The surface we are looking at was formed by several helices and their connecting loops, with exposed aromatic and aliphatic side chains among acidic and basic ones. It belonged to our target, a DUF7832 domain-containing protein from Flammeovirga. An 86-residue minibinder covered it, mainly with its first helix, joined by its fourth helix and its N-terminal loop.

The target sequence: MNTTVIDNVRNYFGKEYPEDISLDQAYLHIGHFFGWIILNDHYSEEYEDDFGTQILHFSRKDITPIILAETLDGVLDIDLFNEEIQPFILDYYCSGDYLNDYKDALMKEHESMFHIHDNWDNFKIVSDLLSQRLNAWKNKK

The starting binder: SVEFGPARRAELEKHRFKTAFFTFLVDFGADPETIAFFEELLANQDRYTGEELARLMEDFLRSRGEDESARSFRAIFDRFIRDDFA

Every structure and outcome here was computed, and none was confirmed by experiment.

## Candidate 1: positions 18 and 80

We begin with p.Lys18Arg and p.Phe80Gln, which together ranked lower than the starting design. In the binder's first helix, Lys18 had formed salt bridges with target Asp24 and Glu70, while Phe80, in the fourth, had rested against target Asp73. The variant could not be placed reliably on the target, and neither mutation could be blamed separately.

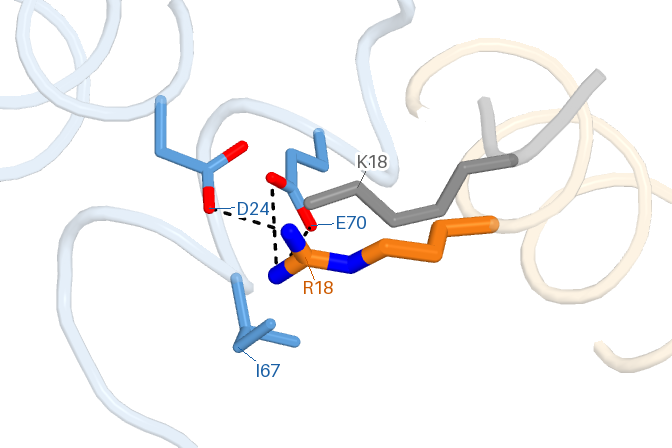
The site of p.Lys18Arg, with the old side chain in gray, the new one in orange, and target Asp24, Ile67 and Glu70 in blue. Dashes in these pictures mark polar contacts in a single prediction; the text counts only contacts that most of the models share.

## Candidate 2: position 4

In the binder's N-terminal loop, p.Phe4Ile was predicted to be harmful. Phenylalanine had packed against target Phe13, one aromatic ring meeting another. The starting design may have depended on that contact, but with no dependable model of the new complex, we cannot say what isoleucine did.

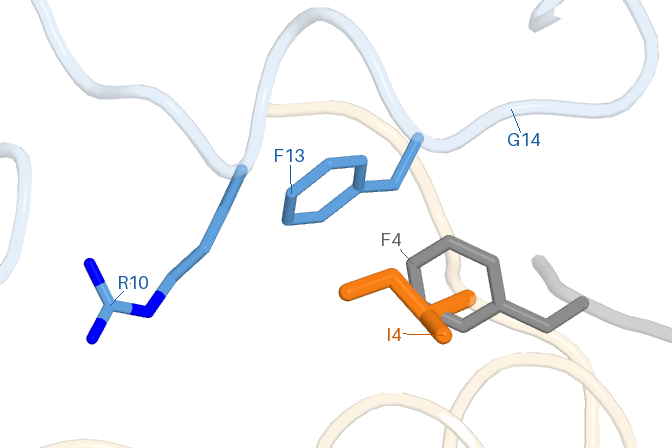
Binder p.Phe4Ile, shown with target Arg10, Phe13 and Gly14.

## Candidate 3: position 19

With p.Thr19Phe in its first helix, the binder scored below the start. The small threonine had only grazed target Tyr27, Glu70 and Asp73. Perhaps a bulky ring fitted poorly beside those acidic groups, though the variant's placement was too uncertain to tell.

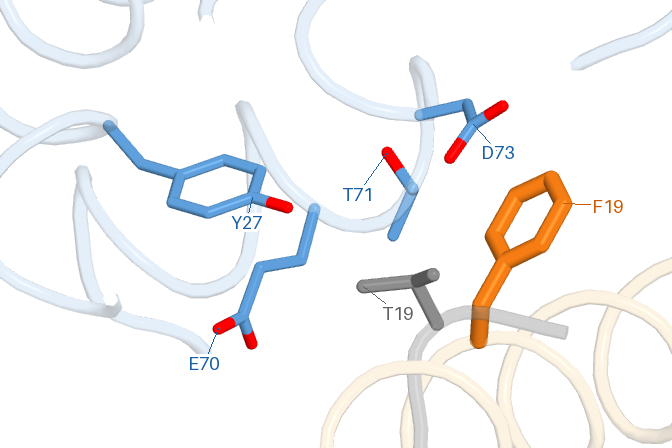
Target Tyr27, Glu70, Thr71 and Asp73 around binder p.Thr19Phe.

## Candidate 4: position 8

Next came p.Arg8Asn, also in the first helix, and it ranked lower. Arginine had hydrogen-bonded to the backbone of target Phe13 and lain against Tyr17 and Leu23. Asparagine is polar too, but much shorter, so it may have lacked the reach. No trustworthy arrangement emerged to check that idea, and the starting design stayed in place.

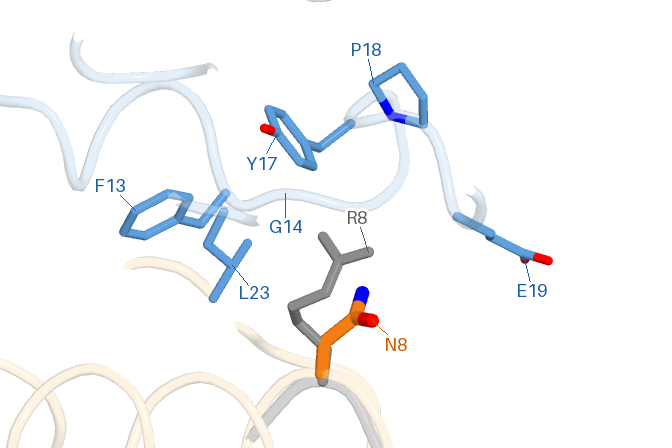
The p.Arg8Asn variant overlaid on the earlier design's pose, with target residues including Phe13, Tyr17 and Leu23.

## Candidate 5: position 80

The fourth-helix mutation p.Phe80Lys scored far above the start. Consider its partner, target Asp73. Phenylalanine had offered that negative charge only a nonpolar ring, whereas lysine formed a salt bridge with it, which probably explained the gain. Elsewhere, binder Arg16 no longer sat close to the like charge of target Arg10, and binder Val26 lost contact with target Phe51. This became the best design so far.

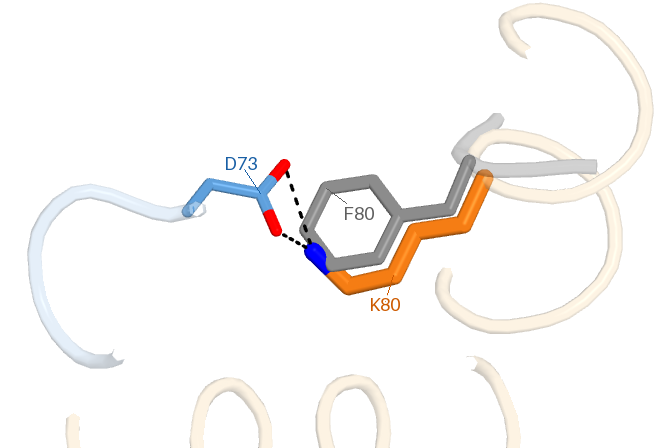
Binder p.Phe80Lys beside target Asp73.

## Candidate 6: position 8

Made on the Lys80 design, p.Arg8Val was predicted to be harmful and was dropped. Here arginine had hydrogen-bonded to the target backbone at Phe13, Gly14 and Tyr17. Valine, short and nonpolar, merely brushed Phe13, again suggesting a problem of reach. Binder Glu11 also came away from target Leu23, although binder Val26 regained target Phe51.

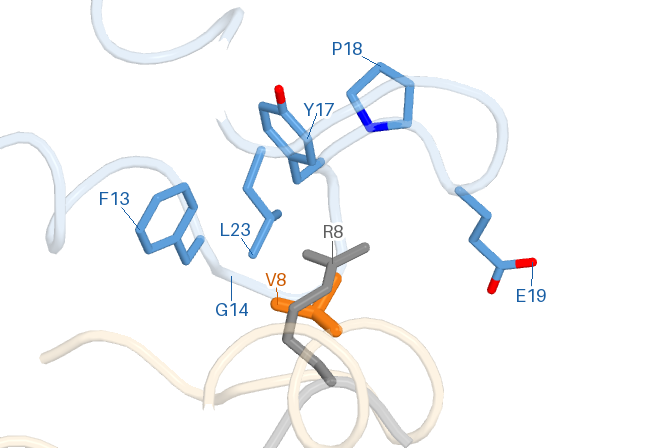
Binder p.Arg8Val, with target residues including Phe13, Gly14 and Tyr17.

## Candidate 7: positions 16 and 22

Together, the first-helix mutations p.Arg16Leu and p.Phe22His ranked higher than the best design so far. Leucine gave up arginine's salt bridge with target Asp73 and found no steady partner. Histidine kept phenylalanine's packing against target Ile67 and Glu70 and added a hydrogen bond to Glu70, as a polar ring can.

Around them, binder Lys18, Thr19 and Val26 gained contacts with target Ser22, Glu70 and Gln54, respectively, while binder Arg8 let go of target Tyr17. The histidine's hydrogen bond was a plausible contributor, but neither mutation was tested alone. Both were carried forward.

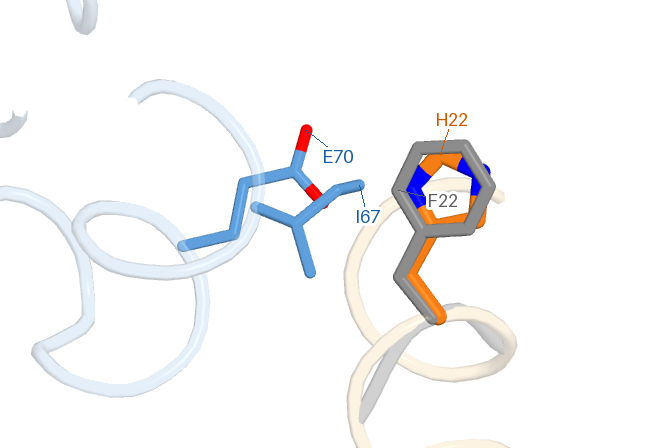
Binder p.Phe22His with target Ile67 and Glu70, the old binder overlaid on the new pose.

## Candidate 8: position 12

The variant carrying p.Leu12Pro scored below candidate 7. Leucine had packed against target Phe13 and Leu23, and proline kept only Leu23. The binder shifted: its Glu11 picked up target Arg10, Phe13 and Tyr27, but its Phe4 lost target Arg10 and Phe13, and its Arg8 lost the bond to target Gly14. Proline lacks the backbone hydrogen that a helix uses, so strain in the first helix may have compounded the lost packing.

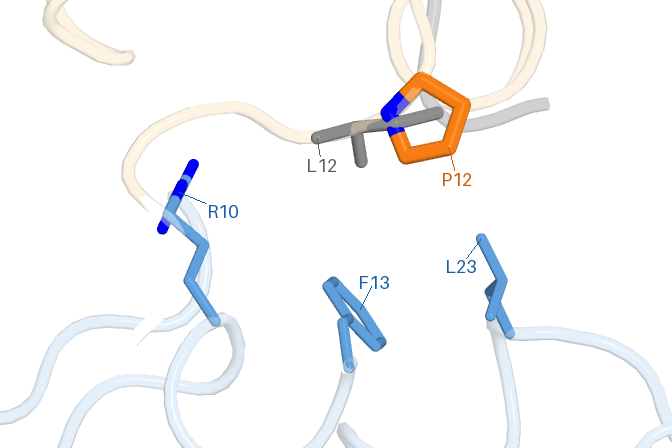
Target Arg10, Phe13 and Leu23 around binder p.Leu12Pro.

## Candidate 9: position 84

Near the end of the fourth helix, p.Asp84Met was predicted to be very helpful. Notice the trade. Aspartate had formed a salt bridge with target Arg10. Methionine surrendered it, but kept the packing and the backbone hydrogen bond with Arg10, and also reached target Phe13. Covering that ring with a flexible, nonpolar side chain was apparently worth more than the charge pair.

Binder Val2 also gained packing against target Asn11, while binder Lys18 lost its hydrogen bond to target Ser22. Met84 joined the best design so far.

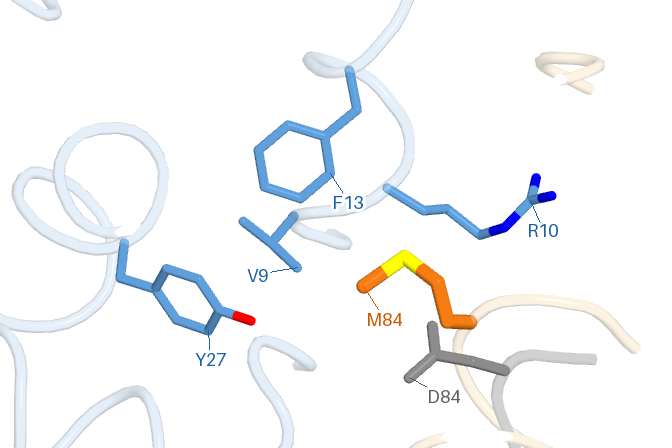
Binder p.Asp84Met among target Val9, Arg10, Phe13 and Tyr27.

## Candidate 10: positions 2 and 79

Combining p.Val2Gln with p.Arg79His left the ranking about where it was. In the loop, Val2 had made a backbone hydrogen bond with target Arg10 and touched Asn11, whereas glutamine held no lasting contact. In the fourth helix, histidine replaced a salt bridge to target Asp73 with a hydrogen bond. Binder Phe4 also lost target Arg10. These contacts seemed to have little net weight, and the pair was not kept.

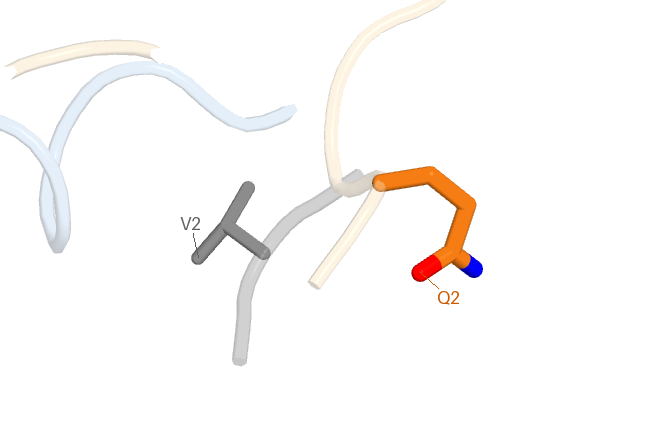
Binder p.Val2Gln, the old binder overlaid on the new pose, with no target residue near enough to draw.

## Candidate 11: position 4

Now p.Phe4Ile returned, on the Met84 design, and this time it was predicted to be harmless. Phenylalanine had packed against target Arg10 and Phe13, while isoleucine only skimmed Phe13. Recall that the same mutation had hurt the starting design. Possibly the interface, now better supported elsewhere, relied less on this loop. With nothing gained, Phe4 stayed.

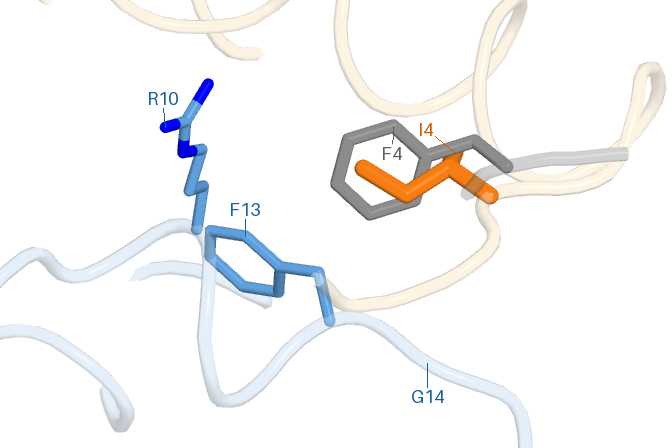
Target Arg10, Phe13 and Gly14 beside binder p.Phe4Ile.

## Candidate 12: position 11

The first-helix mutation p.Glu11Ile scored about level with the best design so far and was set aside. Glutamate had leaned on target Leu23. You might expect isoleucine to suit a leucine neighbour, but it hardly made contact, so its nonpolar surface probably went unused.

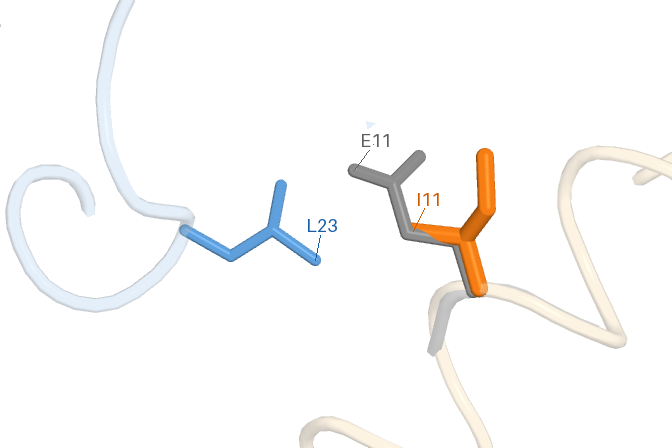
Binder p.Glu11Ile next to target Leu23.

## Candidate 13: positions 8 and 11

The pair p.Arg8Lys and p.Glu11Asp ranked about the same and was not retained. Both preserved charge. Lysine packed against target Phe13 in place of arginine's hydrogen bonds to the Phe13 and Gly14 backbone, and the shorter aspartate nearly lost target Leu23. Binder Thr23 gained contact with target Thr71. In this setting, arginine's hydrogen bonds appeared replaceable.

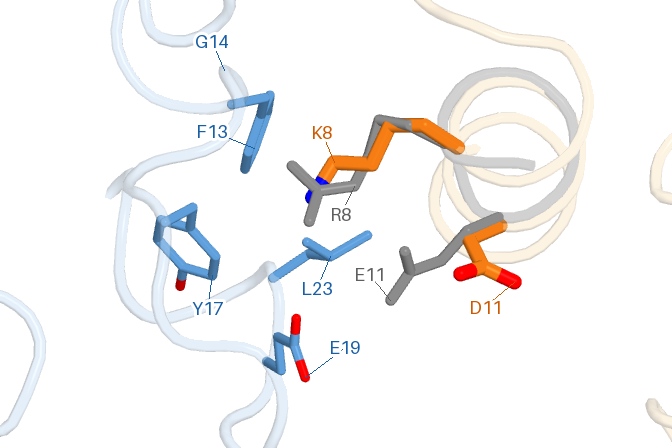
Binder p.Arg8Lys and p.Glu11Asp, with target residues including Phe13, Gly14 and Leu23.

## Candidate 14: position 8

On its own, p.Arg8Gln was predicted to be harmless, though it was not adopted. Glutamine kept the hydrogen bond to the backbone of target Phe13 and lost the one to Gly14. Across this position, length seemed to matter more than charge, since lysine and glutamine were tolerated while asparagine and valine were not. Bear in mind, though, that the shorter residues were tried on earlier designs.

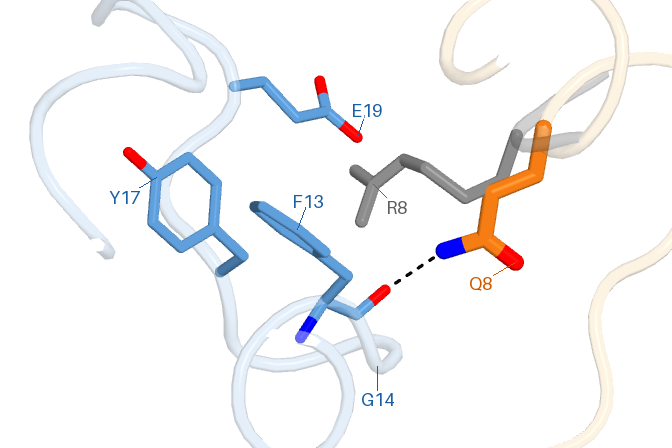
Binder p.Arg8Gln facing target Phe13, Gly14, Tyr17 and Glu19.

## Candidate 15: position 79

Taken alone, p.Arg79His scored much like the best design so far. As in candidate 10, the salt bridge with target Asp73 became a hydrogen bond. A polar contact may have sufficed because binder Lys80 already supplied a countercharge. Arg79 remained.

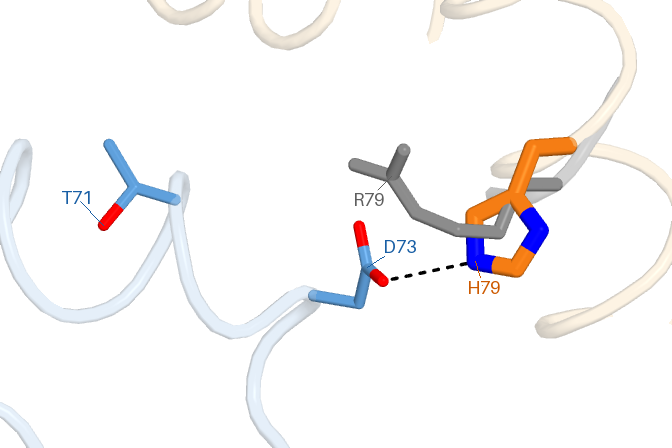
Target Thr71 and Asp73 alongside binder p.Arg79His.

## Candidate 16: position 2

Removing a loop side chain with p.Val2Gly made little difference to the ranking. Glycine kept neither valine's backbone hydrogen bond with target Arg10 nor its packing against Asn11. Like the earlier glutamine, it suggested that a contact can appear in a model and contribute little. The mutation was not carried forward.

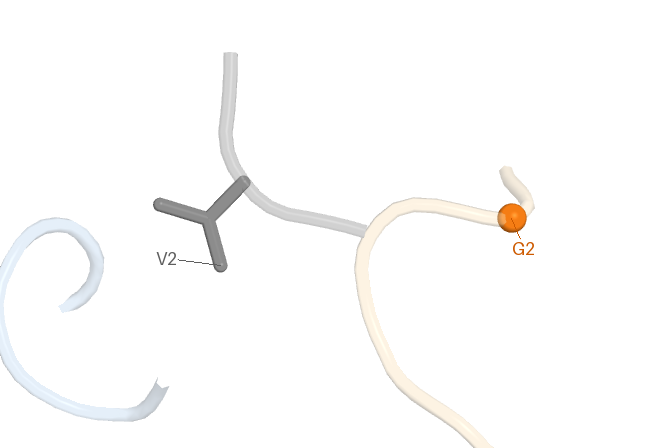
Binder p.Val2Gly, the old binder superimposed on the new pose, with no target residue close enough to show.

## Candidate 17: position 22

Back in the first helix, p.His22Arg was predicted to be neutral. Histidine had packed against target Ile67 and Glu70 and hydrogen-bonded to the latter. Arginine kept the Ile67 contact and formed salt bridges with target Asp24 and Glu70. Each residue offers both packing surface and hydrogen-bond donors, which may explain the tie. His22 stayed.

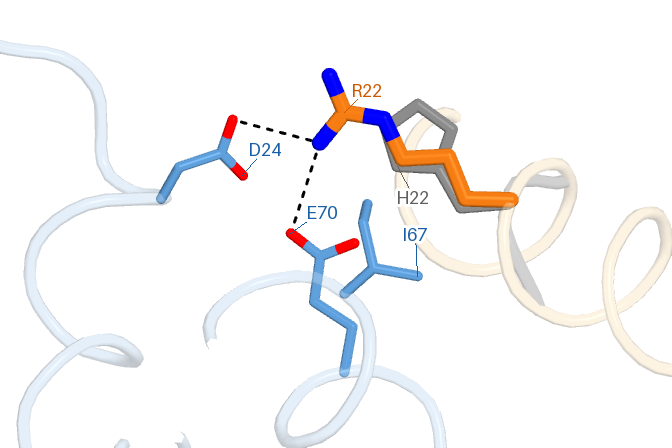
Binder p.His22Arg among target Asp24, Ile67 and Glu70.

## Candidate 18: positions 15 and 80

With p.His15Ile and p.Lys80Tyr, the binder ranked lower. In the first helix, isoleucine kept histidine's packing against target Leu23, Asp24 and Tyr27 and added Glu70, but lost the hydrogen bond to Tyr27. Tyrosine simply rested on target Asp73, without lysine's salt bridge or its hydrogen bond to the Glu70 backbone.

The binder also moved. Its Arg8 found target Pro18, Ile21 and Leu23, while its loop lost contacts with target Arg10 and Asn11. The missing polar bonds at either mutated position could have been responsible.

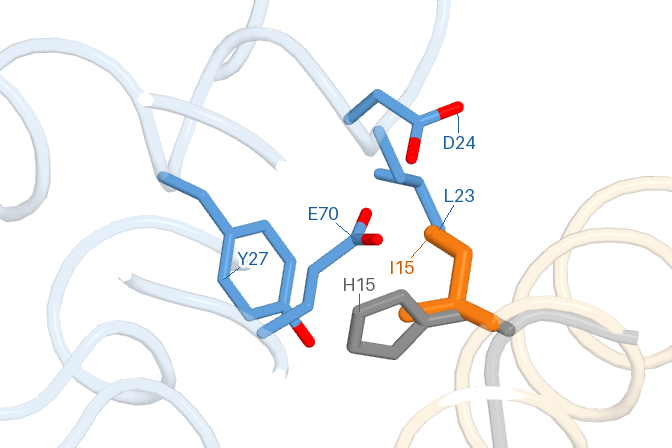
Binder p.His15Ile with target Leu23, Asp24, Tyr27 and Glu70, the old binder overlaid on the new pose.

## Candidate 19: positions 4 and 15

The combination of p.Phe4Ala and p.His15Arg scored far below the best design so far. Binder Phe4 had covered target Arg10 and Phe13, and binder His15 had nestled against target Leu23, Asp24 and Tyr27. Alanine removed one ring, and a long, charged arginine may have fitted poorly in place of the other. With no reliable model of this complex, the cause remained open.

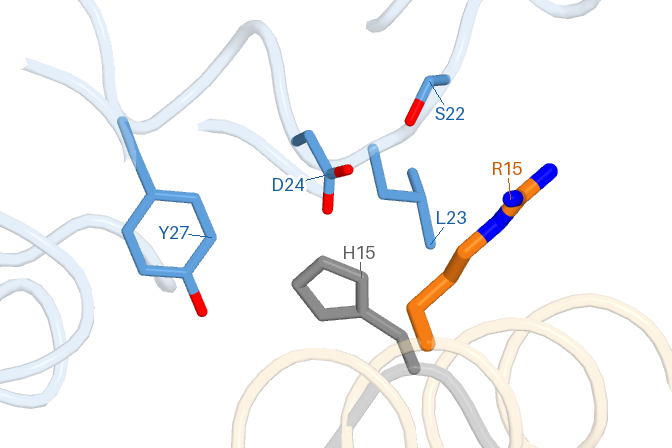
Target Ser22, Leu23, Asp24 and Tyr27 around binder p.His15Arg.

## What the predictions favored

The best design overall was candidate 9, which carried p.Arg16Leu, p.Phe22His, p.Phe80Lys and p.Asp84Met. It ranked far higher than the start, and its interface was predicted with confidence.

Its sequence: SVEFGPARRAELEKHLFKTAFHTFLVDFGADPETIAFFEELLANQDRYTGEELARLMEDFLRSRGEDESARSFRAIFDRKIRDMFA

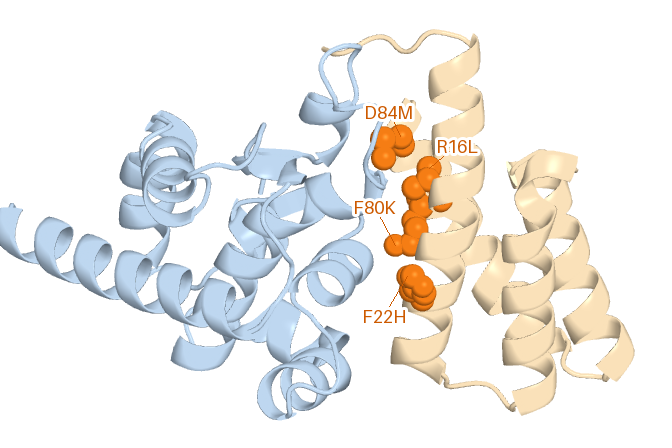
The whole final complex, with the target in pale blue, the binder in pale orange, and side chains that differ from the start as orange spheres.

So what did this target want from a binder? Most clearly, the predictions favored a positive charge at binder position 80, where lysine met target Asp73, and a flexible nonpolar side chain at 84, where methionine spanned target Arg10 and Phe13. Each brought a large gain by itself.

Along the binder's first helix, they favored a long polar side chain at 8 that could reach target Phe13, and leucine at 12 against target Phe13 and Leu23. Position 22 accepted histidine or arginine, each packing against target Ile67 while bonding to Glu70. Keeping His15 by target Tyr27 and Lys18 by target Asp24 also looked prudent, although these were only changed alongside other mutations. Binder positions 2, 11 and 79 tolerated the replacements tried.

The predictions argued against short side chains at binder position 8, proline at 12, a bulky ring at 19, and an aromatic residue at 80 facing the target's aspartate. They also favored keeping the ring at position 4, whose replacement by isoleucine was tolerated only once the rest of the modelled interface had improved.